# A nanobody against a Microgenomates plasmid stabilization protein

The target is a plasmid stabilization protein from the Microgenomates group, and the sequence used here may be a single domain of it. The binding site combines several strands with the loops beside them.

Target sequence: MYSLTYSPRAQKALRKLPKEYQSLILKKLAALRDNPKPRGYDKIAARMPPLYRIRIGDYRVFYFIDEQLKEVIVVDVKRRTTQTYRH

Starting nanobody: DVQLVESGGGLVQAGGSLRLSCAASGFTFSTAYLYWGRQAPGKGREWVSGISGSDDDTAYASSVKGRFTISRDNAKNTLYLQMNNLKPEDTALYYCVKPVRVRDSFGGTFSPNDYWGQGTQVTVSS

Co-folded model of the target and the binder:
Amino acid sequence: MYSLTYSPRAQKALRKLPKEYQSLILKKLAALRDNPKPRGYDKIAARMPPLYRIRIGDYRVFYFIDEQLKEVIVVDVKRRTTQTYRH
Amino acid sequence: DVQLVESGGGLVQAGGSLRLSCAASGFTFSTAYLYWGRQAPGKGREWVSGISGSDDDTAYASSVKGRFTISRDNAKNTLYLQMNNLKPEDTALYYCVKPVRVRDSFGGTFSPNDYWGQGTQVTVSS
């Protein structure tokens, strides 16, 4: 089982969201402790270490995986840029 | 204890090839992120190449991409750097590097607490 940590940037991004979205995203992220490569994950391997990405609703969550330390490090949470505000 | 011992350096003419080896111990090799770094005389340490944990994703600095290949042999706990088409500017002391934490090596950089070998000298003559 992986530990799950949040960078200062990711914590700040999460705190800016409405609380129901914070709760939803945190619940979905807890699943990364059991499986850091869930169905639908994406890998951005332009640099080392590779940056992993999952989609949760209207948000994308970016993270690193440290297999040696059994650690998932969430580094950013971003709203999808193609979903401009229509409501 | 983490130990990293580099070998395979030497003197080679421009256009030549060398393969560096790094014998590693003291950690689970197959899941570790591992890097090659180098330091030319009078310059700072430069990140050269890296390989990820069990997926073996690779990345290279732009100055060596297409010429250098990182690989590893988990059965021998050995990291390799195949260097082809060597240039005088590749002259440096080459180091095997193990990051303490993957999160601290973001963007192909080193952290102060990373583990370094003693290095192996590569000298490329024109």
């Amino acid at each position: 089982m992986y530990s799950l940590t949040y960078s200062p940037r990711a914590q700040k991004a999460l705190r800016k969201l409405p609380k129901e979205y914070q709760s939803l995203i945190l619940k979905k992220l807890a699943a990364l402790r059991d499986n850091p490569k869930p169905r639908g994950y994406d890998k951005i391997a332009a640099r080392m270490p590779p940056l992993y990405r999952i989609r949760i609703g209207d948000y994308r969550v970016f993270y690193f995986i440290d297999e040696q330390l059994k650690e998932v490090i969430v580094v950013d949470v971003k709203r999808r840029t193609t979903q401009t505000y229509r409501h | 204890d983490v130990q990293l011992v580099e070998s395979g350096g030497g003197l080679v003419q421009a256009g030549g090839s060398l393969r560096l080896s790094c014998a590693a111990s003291g950690f689970t090799f197959s899941t570790a992120y591992l890097y090659w770094g180098r330091q030319a005389p009078g310059k700072g340490r430069e990140w050269v190449s890296g390989i990820s944990g069990s997926d073996d994703d690779t990345a290279y600095a732009s100055s060596v991409k297409g010429r250098f290949t990182i690989s590893r042999d988990n059965a021998k706990n050995t990291l390799y750097l195949q260097m082809n088409n060597l240039k005088p500017e590749d002259t440096a002391l080459y180091y095997c590097v193990k990051p303490v934490r993957v999160r601290d090596s973001f963007g192909g950089t080193f952290s102060p607490n990373d583990y370094w070998g003693q290095g192996t000298q590569v000298t490329v003559s024109s």

Residues are numbered sequentially along each chain, not by an antibody scheme. All structures and binding outcomes here come from computation, not experiment.

On the target, one loop presents a basic R47 and a nonpolar run of M48, P49 and P50, with K37 and K43 nearby. Another carries D66, E67, Q68 and L69 between strands bearing F64, E71 and I73. Each candidate mutates the current lead, initially the starting nanobody, and is compared with it.

## The loop tips of CDR2 and CDR3

The first candidate, S54N in CDR2, ranks worse. The binder's serine hydrogen-bonds to target E67 through both backbone and side chain, whereas asparagine rests against E67 without the backbone bond. Binder Y33 also loses its hold on target P50 and I65, and binder Y35 leaves target M48, suggesting that the longer side chain shifts the whole fit.

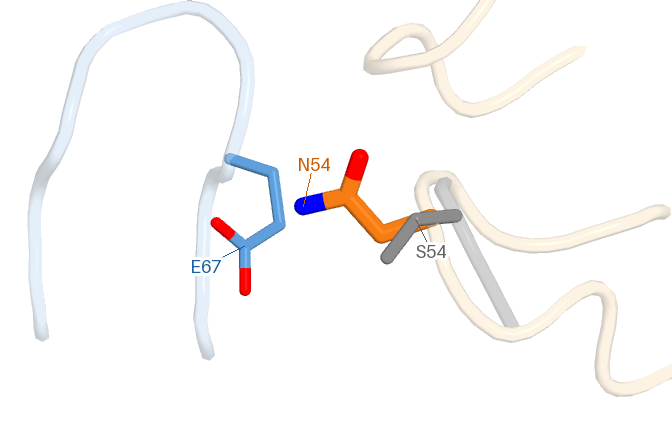
S54N near target E67, with the old side chain gray, the new one orange and target residues blue. Only one of the repeated predictions is pictured each time, with dashes for its possible hydrogen bonds; the text follows the consensus of the predictions, so the two can differ.

D57N/G108Y leaves the ranking essentially unchanged. In CDR2, neutral N57 gives up the salt bridge to target K43 but hydrogen-bonds to the backbone of target A45. In CDR3, Y108 leans on target M48, replacing glycine's backbone hydrogen bond to that residue. Gains and losses may cancel, and neither mutation is kept.

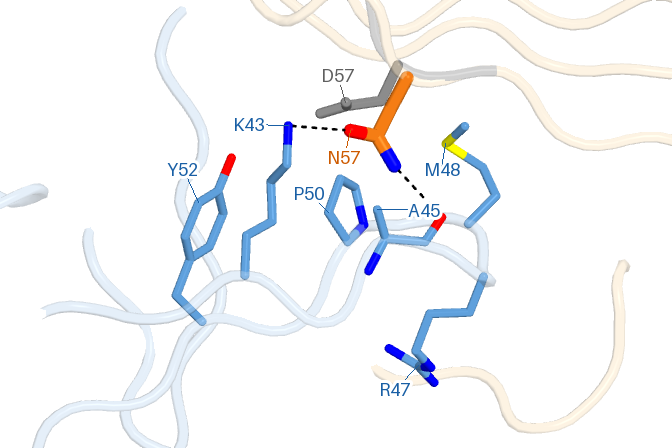
D57N among target K43, A45, R47, M48, P50 and Y52.

With F106L/G107D in CDR3, predicted affinity is higher. Leucine keeps phenylalanine's contact with target F64 and also reaches target P49. Where glycine only grazed the target, D107 forms a salt bridge with its R47 and a backbone hydrogen bond with its M48. Both suit a loop that sets a positive charge beside nonpolar residues, though this candidate cannot divide the credit. It becomes the current lead.

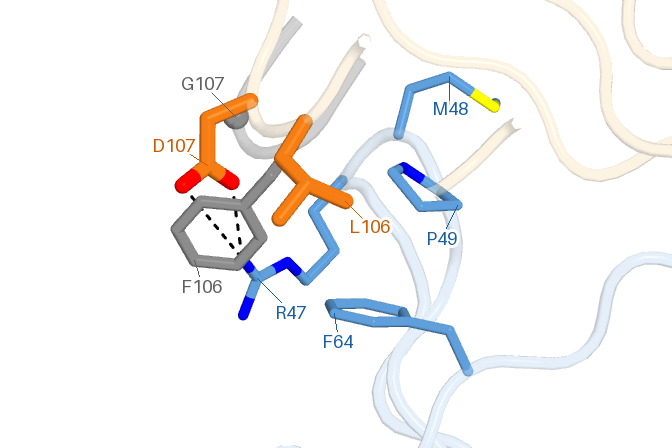
F106L/G107D with target R47, M48, P49 and F64.

## CDR2 along the target's M48 loop

S52T is predicted to destabilize the complex greatly. Threonine touches target M48 and P50 just as serine does, but its neighbours suffer: binder Y33 loses M48, while binder D57 and L106 lose P50 and P49, respectively. The extra methyl group probably crowds a spot that is already full.

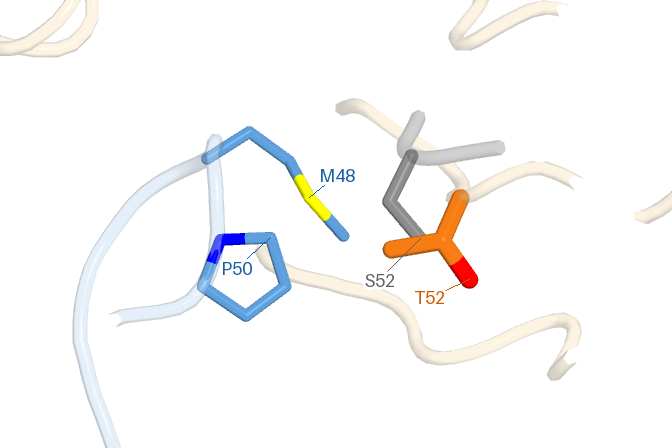
S52T against target M48 and P50.

A59M ranks worse. Both alanine and methionine lie against target R47 and M48, so the longer side chain finds no new partner. The contacts do not explain the decline, although confining a flexible methionine may carry a cost.

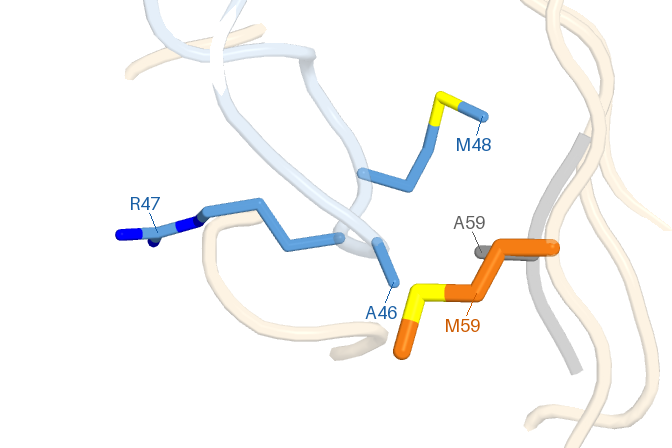
A59M beside target A46, R47 and M48.

For D57Y/A59M, predicted affinity is much lower. Tyrosine spreads over target A45, M48 and P50 and hydrogen-bonds to the backbone of target A46, which M59 now also touches. The salt bridge to target K43 is gone, however. Since A59M alone does less harm to the same lead, the tyrosine appears to add a penalty, perhaps through bulk as well as lost charge.

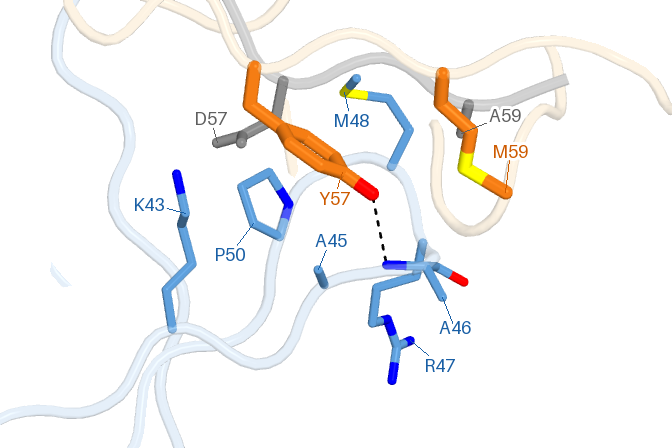
D57Y/A59M with target K43, A45, A46, R47, M48 and P50.

## CDR3 and the target's strands

V102I is predicted to stabilize the complex. Isoleucine preserves valine's contacts with target P49 and D66, including the backbone hydrogen bond to D66, and extends to target I73. Further along CDR3, L106 trades its contact with target P49 for a backbone hydrogen bond to target R47, and D107 loses both its salt bridge and its backbone bond. The added nonpolar contact plausibly outweighs those losses. The current lead now carries V102I/F106L/G107D.

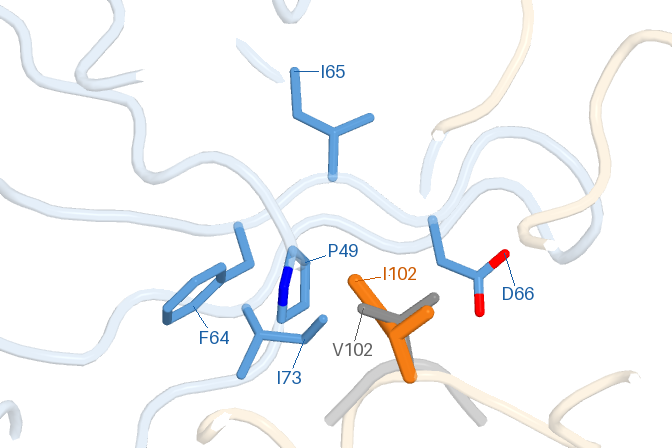
V102I among target P49, F64, I65, D66 and I73.

A32E/I51V, spanning CDR1 and CDR2, ranks far worse. Alanine only skims target Q68, while glutamate presses against it and brings a negative charge close to target D66. Binder T31 loses target E67, and binder K98 loses its hydrogen bond to Q68. Position 51 stays marginal to target M48 with either side chain. Charge repulsion is the likelier cause, but the mutations are not tested separately.

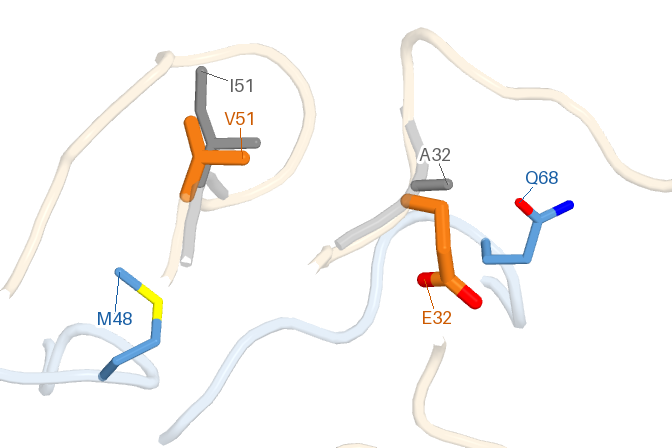
A32E/I51V with target M48 and Q68.

Predicted affinity is lower with V100I/D107L in CDR3. Before and after, position 100 hardly meets target L69, and position 107 only brushes target R47 and M48. The visible difference is that binder I102 no longer reaches target I73, so the effect may be indirect, through the shape of the loop.

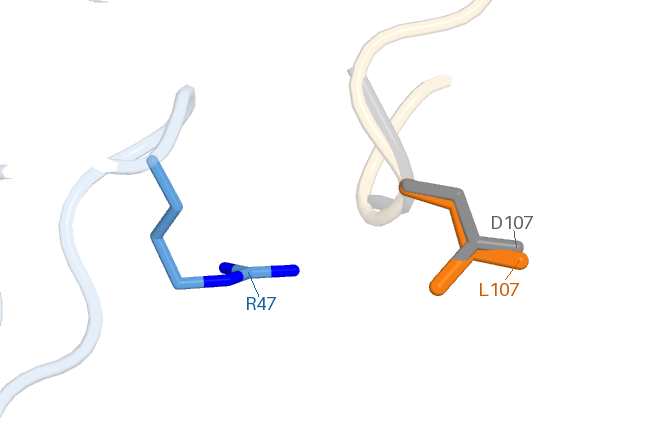
D107L near target R47.

L106F, which restores the starting residue, ranks worse. Phenylalanine still contacts target F64, but the backbone hydrogen bond to target R47 disappears and binder I102 again loses target I73. Binder D107 recovers its salt bridge to R47 and its backbone bond to target M48, yet this is not enough. The smaller leucine seems to let CDR3 settle better.

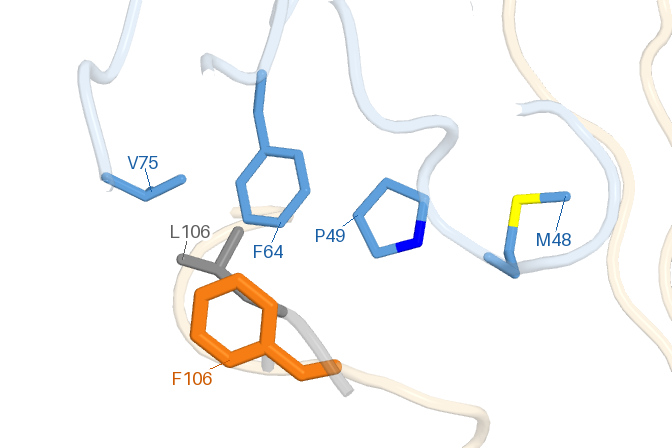
L106F with target M48, P49, F64 and V75.

## CDR1 and the surrounding surface

Y33L/L106F is predicted to destabilize the complex severely. In CDR1, Y33 covers target M48, P49 and P50 and hydrogen-bonds to the backbone of target I65. Leucine retains M48 and P49 but misses P50 and has no hydroxyl to offer I65. F106 touches target P49 and F64 without the backbone bond to target R47, and binder S54 exchanges target E67 for K37. The drop exceeds that of L106F alone, which points to Y33 as an anchor.

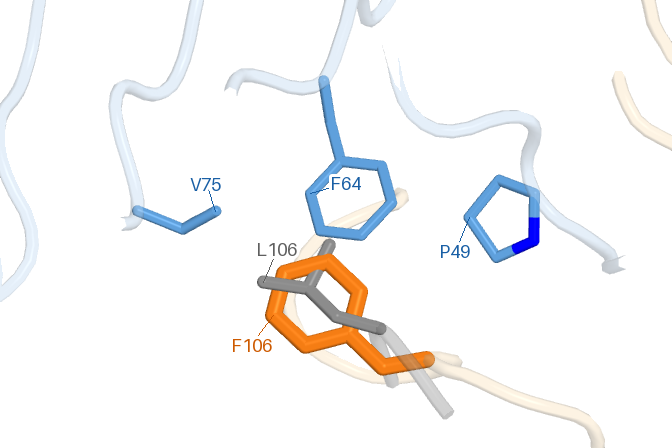
L106F beside target P49, F64 and V75.

Y35D ranks far worse. The tyrosine rests against target M48, and with aspartate the model finds no reliable placement for the binder, so no new contacts can be described. A short, charged side chain is presumably a poor substitute for a ring beside methionine.

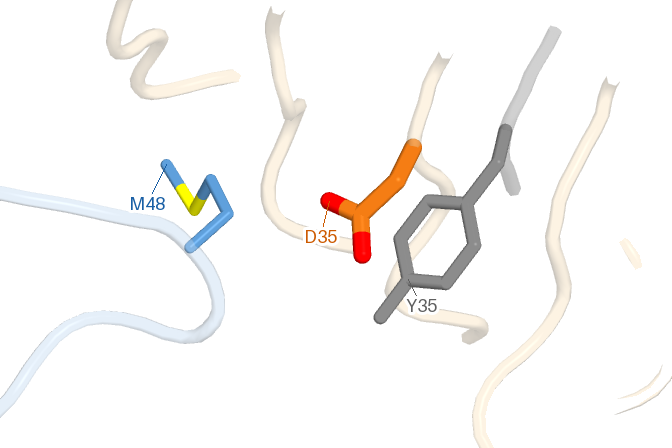
Y35D near target M48.

T31I also gives a much lower predicted affinity. Threonine lies against target E67 in the current lead and hydrogen-bonds to target Q68 in the starting design. With isoleucine, the binding arrangement is too uncertain to interpret. Losing a hydroxyl beside this polar loop is a possible explanation.

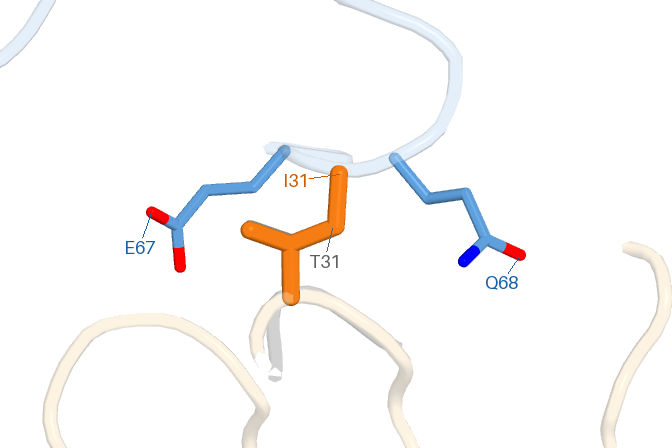
T31I near target E67 and Q68, with the variant laid onto the earlier design's pose.

The pair F27T/R103I ranks worse. In CDR1, threonine replaces the ring's contact with target Q68 by a hydrogen bond. In CDR3, isoleucine keeps arginine's contact with target I73 but cannot form its salt bridge to target E71. Binder I102 also loses I73, and binder L106 and G108 lose their backbone bonds to the target. The missing positive charge may matter, though either mutation could be responsible.

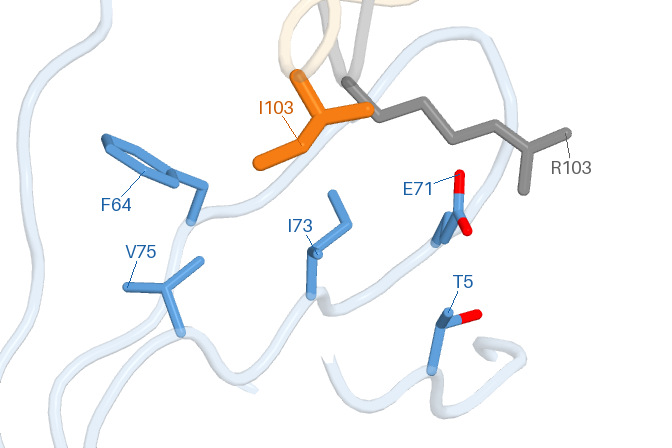
R103I with target T5, F64, E71, I73 and V75.

## Around the target's R47 and M48

G50S in CDR2 is predicted to destabilize the complex strongly. Glycine sits at the fringe of target M48, and serine makes no consistent contact with the target. Meanwhile, binder Y33 and S52 both lose M48, and binder D57 loses target P50. Glycine's value probably lies in the room it leaves for the methionine.

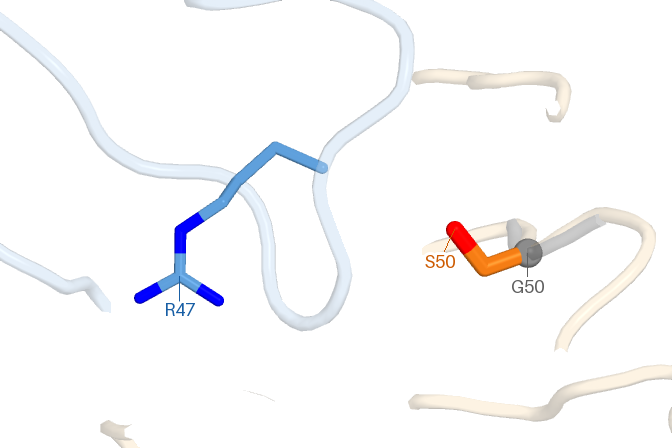
G50S near target R47, with the old binder laid onto the new pose.

With D57N/S105N, predicted affinity is lower. N57 still touches target K43 and P50, adds target A45 and hydrogen-bonds to the backbone of target R47, but the K43 salt bridge is lost. Position 105 in CDR3 stays peripheral. Elsewhere, binder D55 loses its salt bridge to target K37, and binder I102 its backbone bond to target D66. Because the earlier pair containing D57N ranks level with its lead, the blame cannot be placed on that mutation alone.

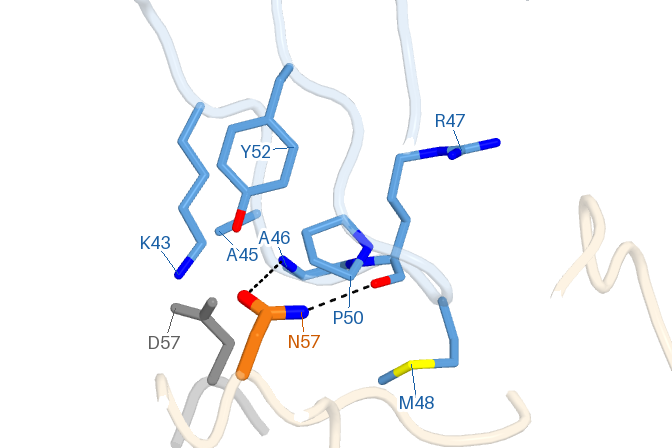
D57N among target K43, A45, A46, R47, M48, P50 and Y52.

D107G, a return to the starting glycine, ranks worse. Neither residue does more than graze target R47 and M48 here, but binder I102 once more loses target I73. As leucine at 107 accompanies the same loss, aspartate may help shape the loop or attract R47 from a distance.

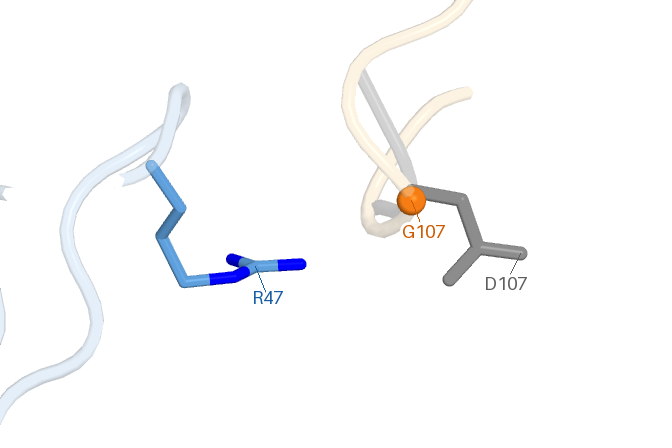
D107G near target R47.

## What this target wants from a binder

The best design carries V102I/F106L/G107D and ranks far better than the starting nanobody, with a moderately confident predicted interface.

Final nanobody: DVQLVESGGGLVQAGGSLRLSCAASGFTFSTAYLYWGRQAPGKGREWVSGISGSDDDTAYASSVKGRFTISRDNAKNTLYLQMNNLKPEDTALYYCVKPVRIRDSLDGTFSPNDYWGQGTQVTVSS

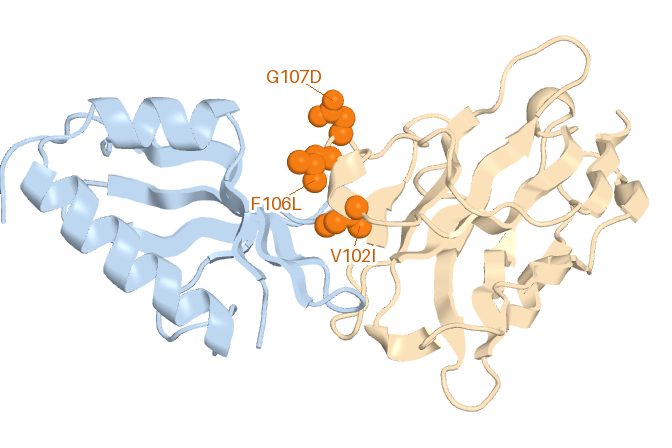
The whole final complex, with the target pale blue, the binder pale orange and side chains that differ from the start as orange spheres.

The predictions favor a close fit around the target's M48, P49 and P50. The binder supplies aromatic Y33, Y35 and framework W47, with Y33 also hydrogen-bonding to the target's backbone. Small residues at binder G50, S52 and A59 complete the fit, and enlarging any of them lowers predicted affinity.

In CDR3, the predictions favor medium-sized aliphatic side chains, with I102 reaching target I73 and L106 against target F64. Aspartate is preferred at binder position 107, even without a steady salt bridge.

Around the edge, they favor small hydroxyl-bearing T31 and S54 on the binder, facing target E67. The best design also pairs binder D55 and D57 with the target's lysines and binder R103 with target E71, though no single mutation tests these charges. The changes to avoid are extra bulk around target M48, loss of the binder's tyrosines there, disruption of the binder's I102 contact with target I73 and, probably, negative charge near target D66.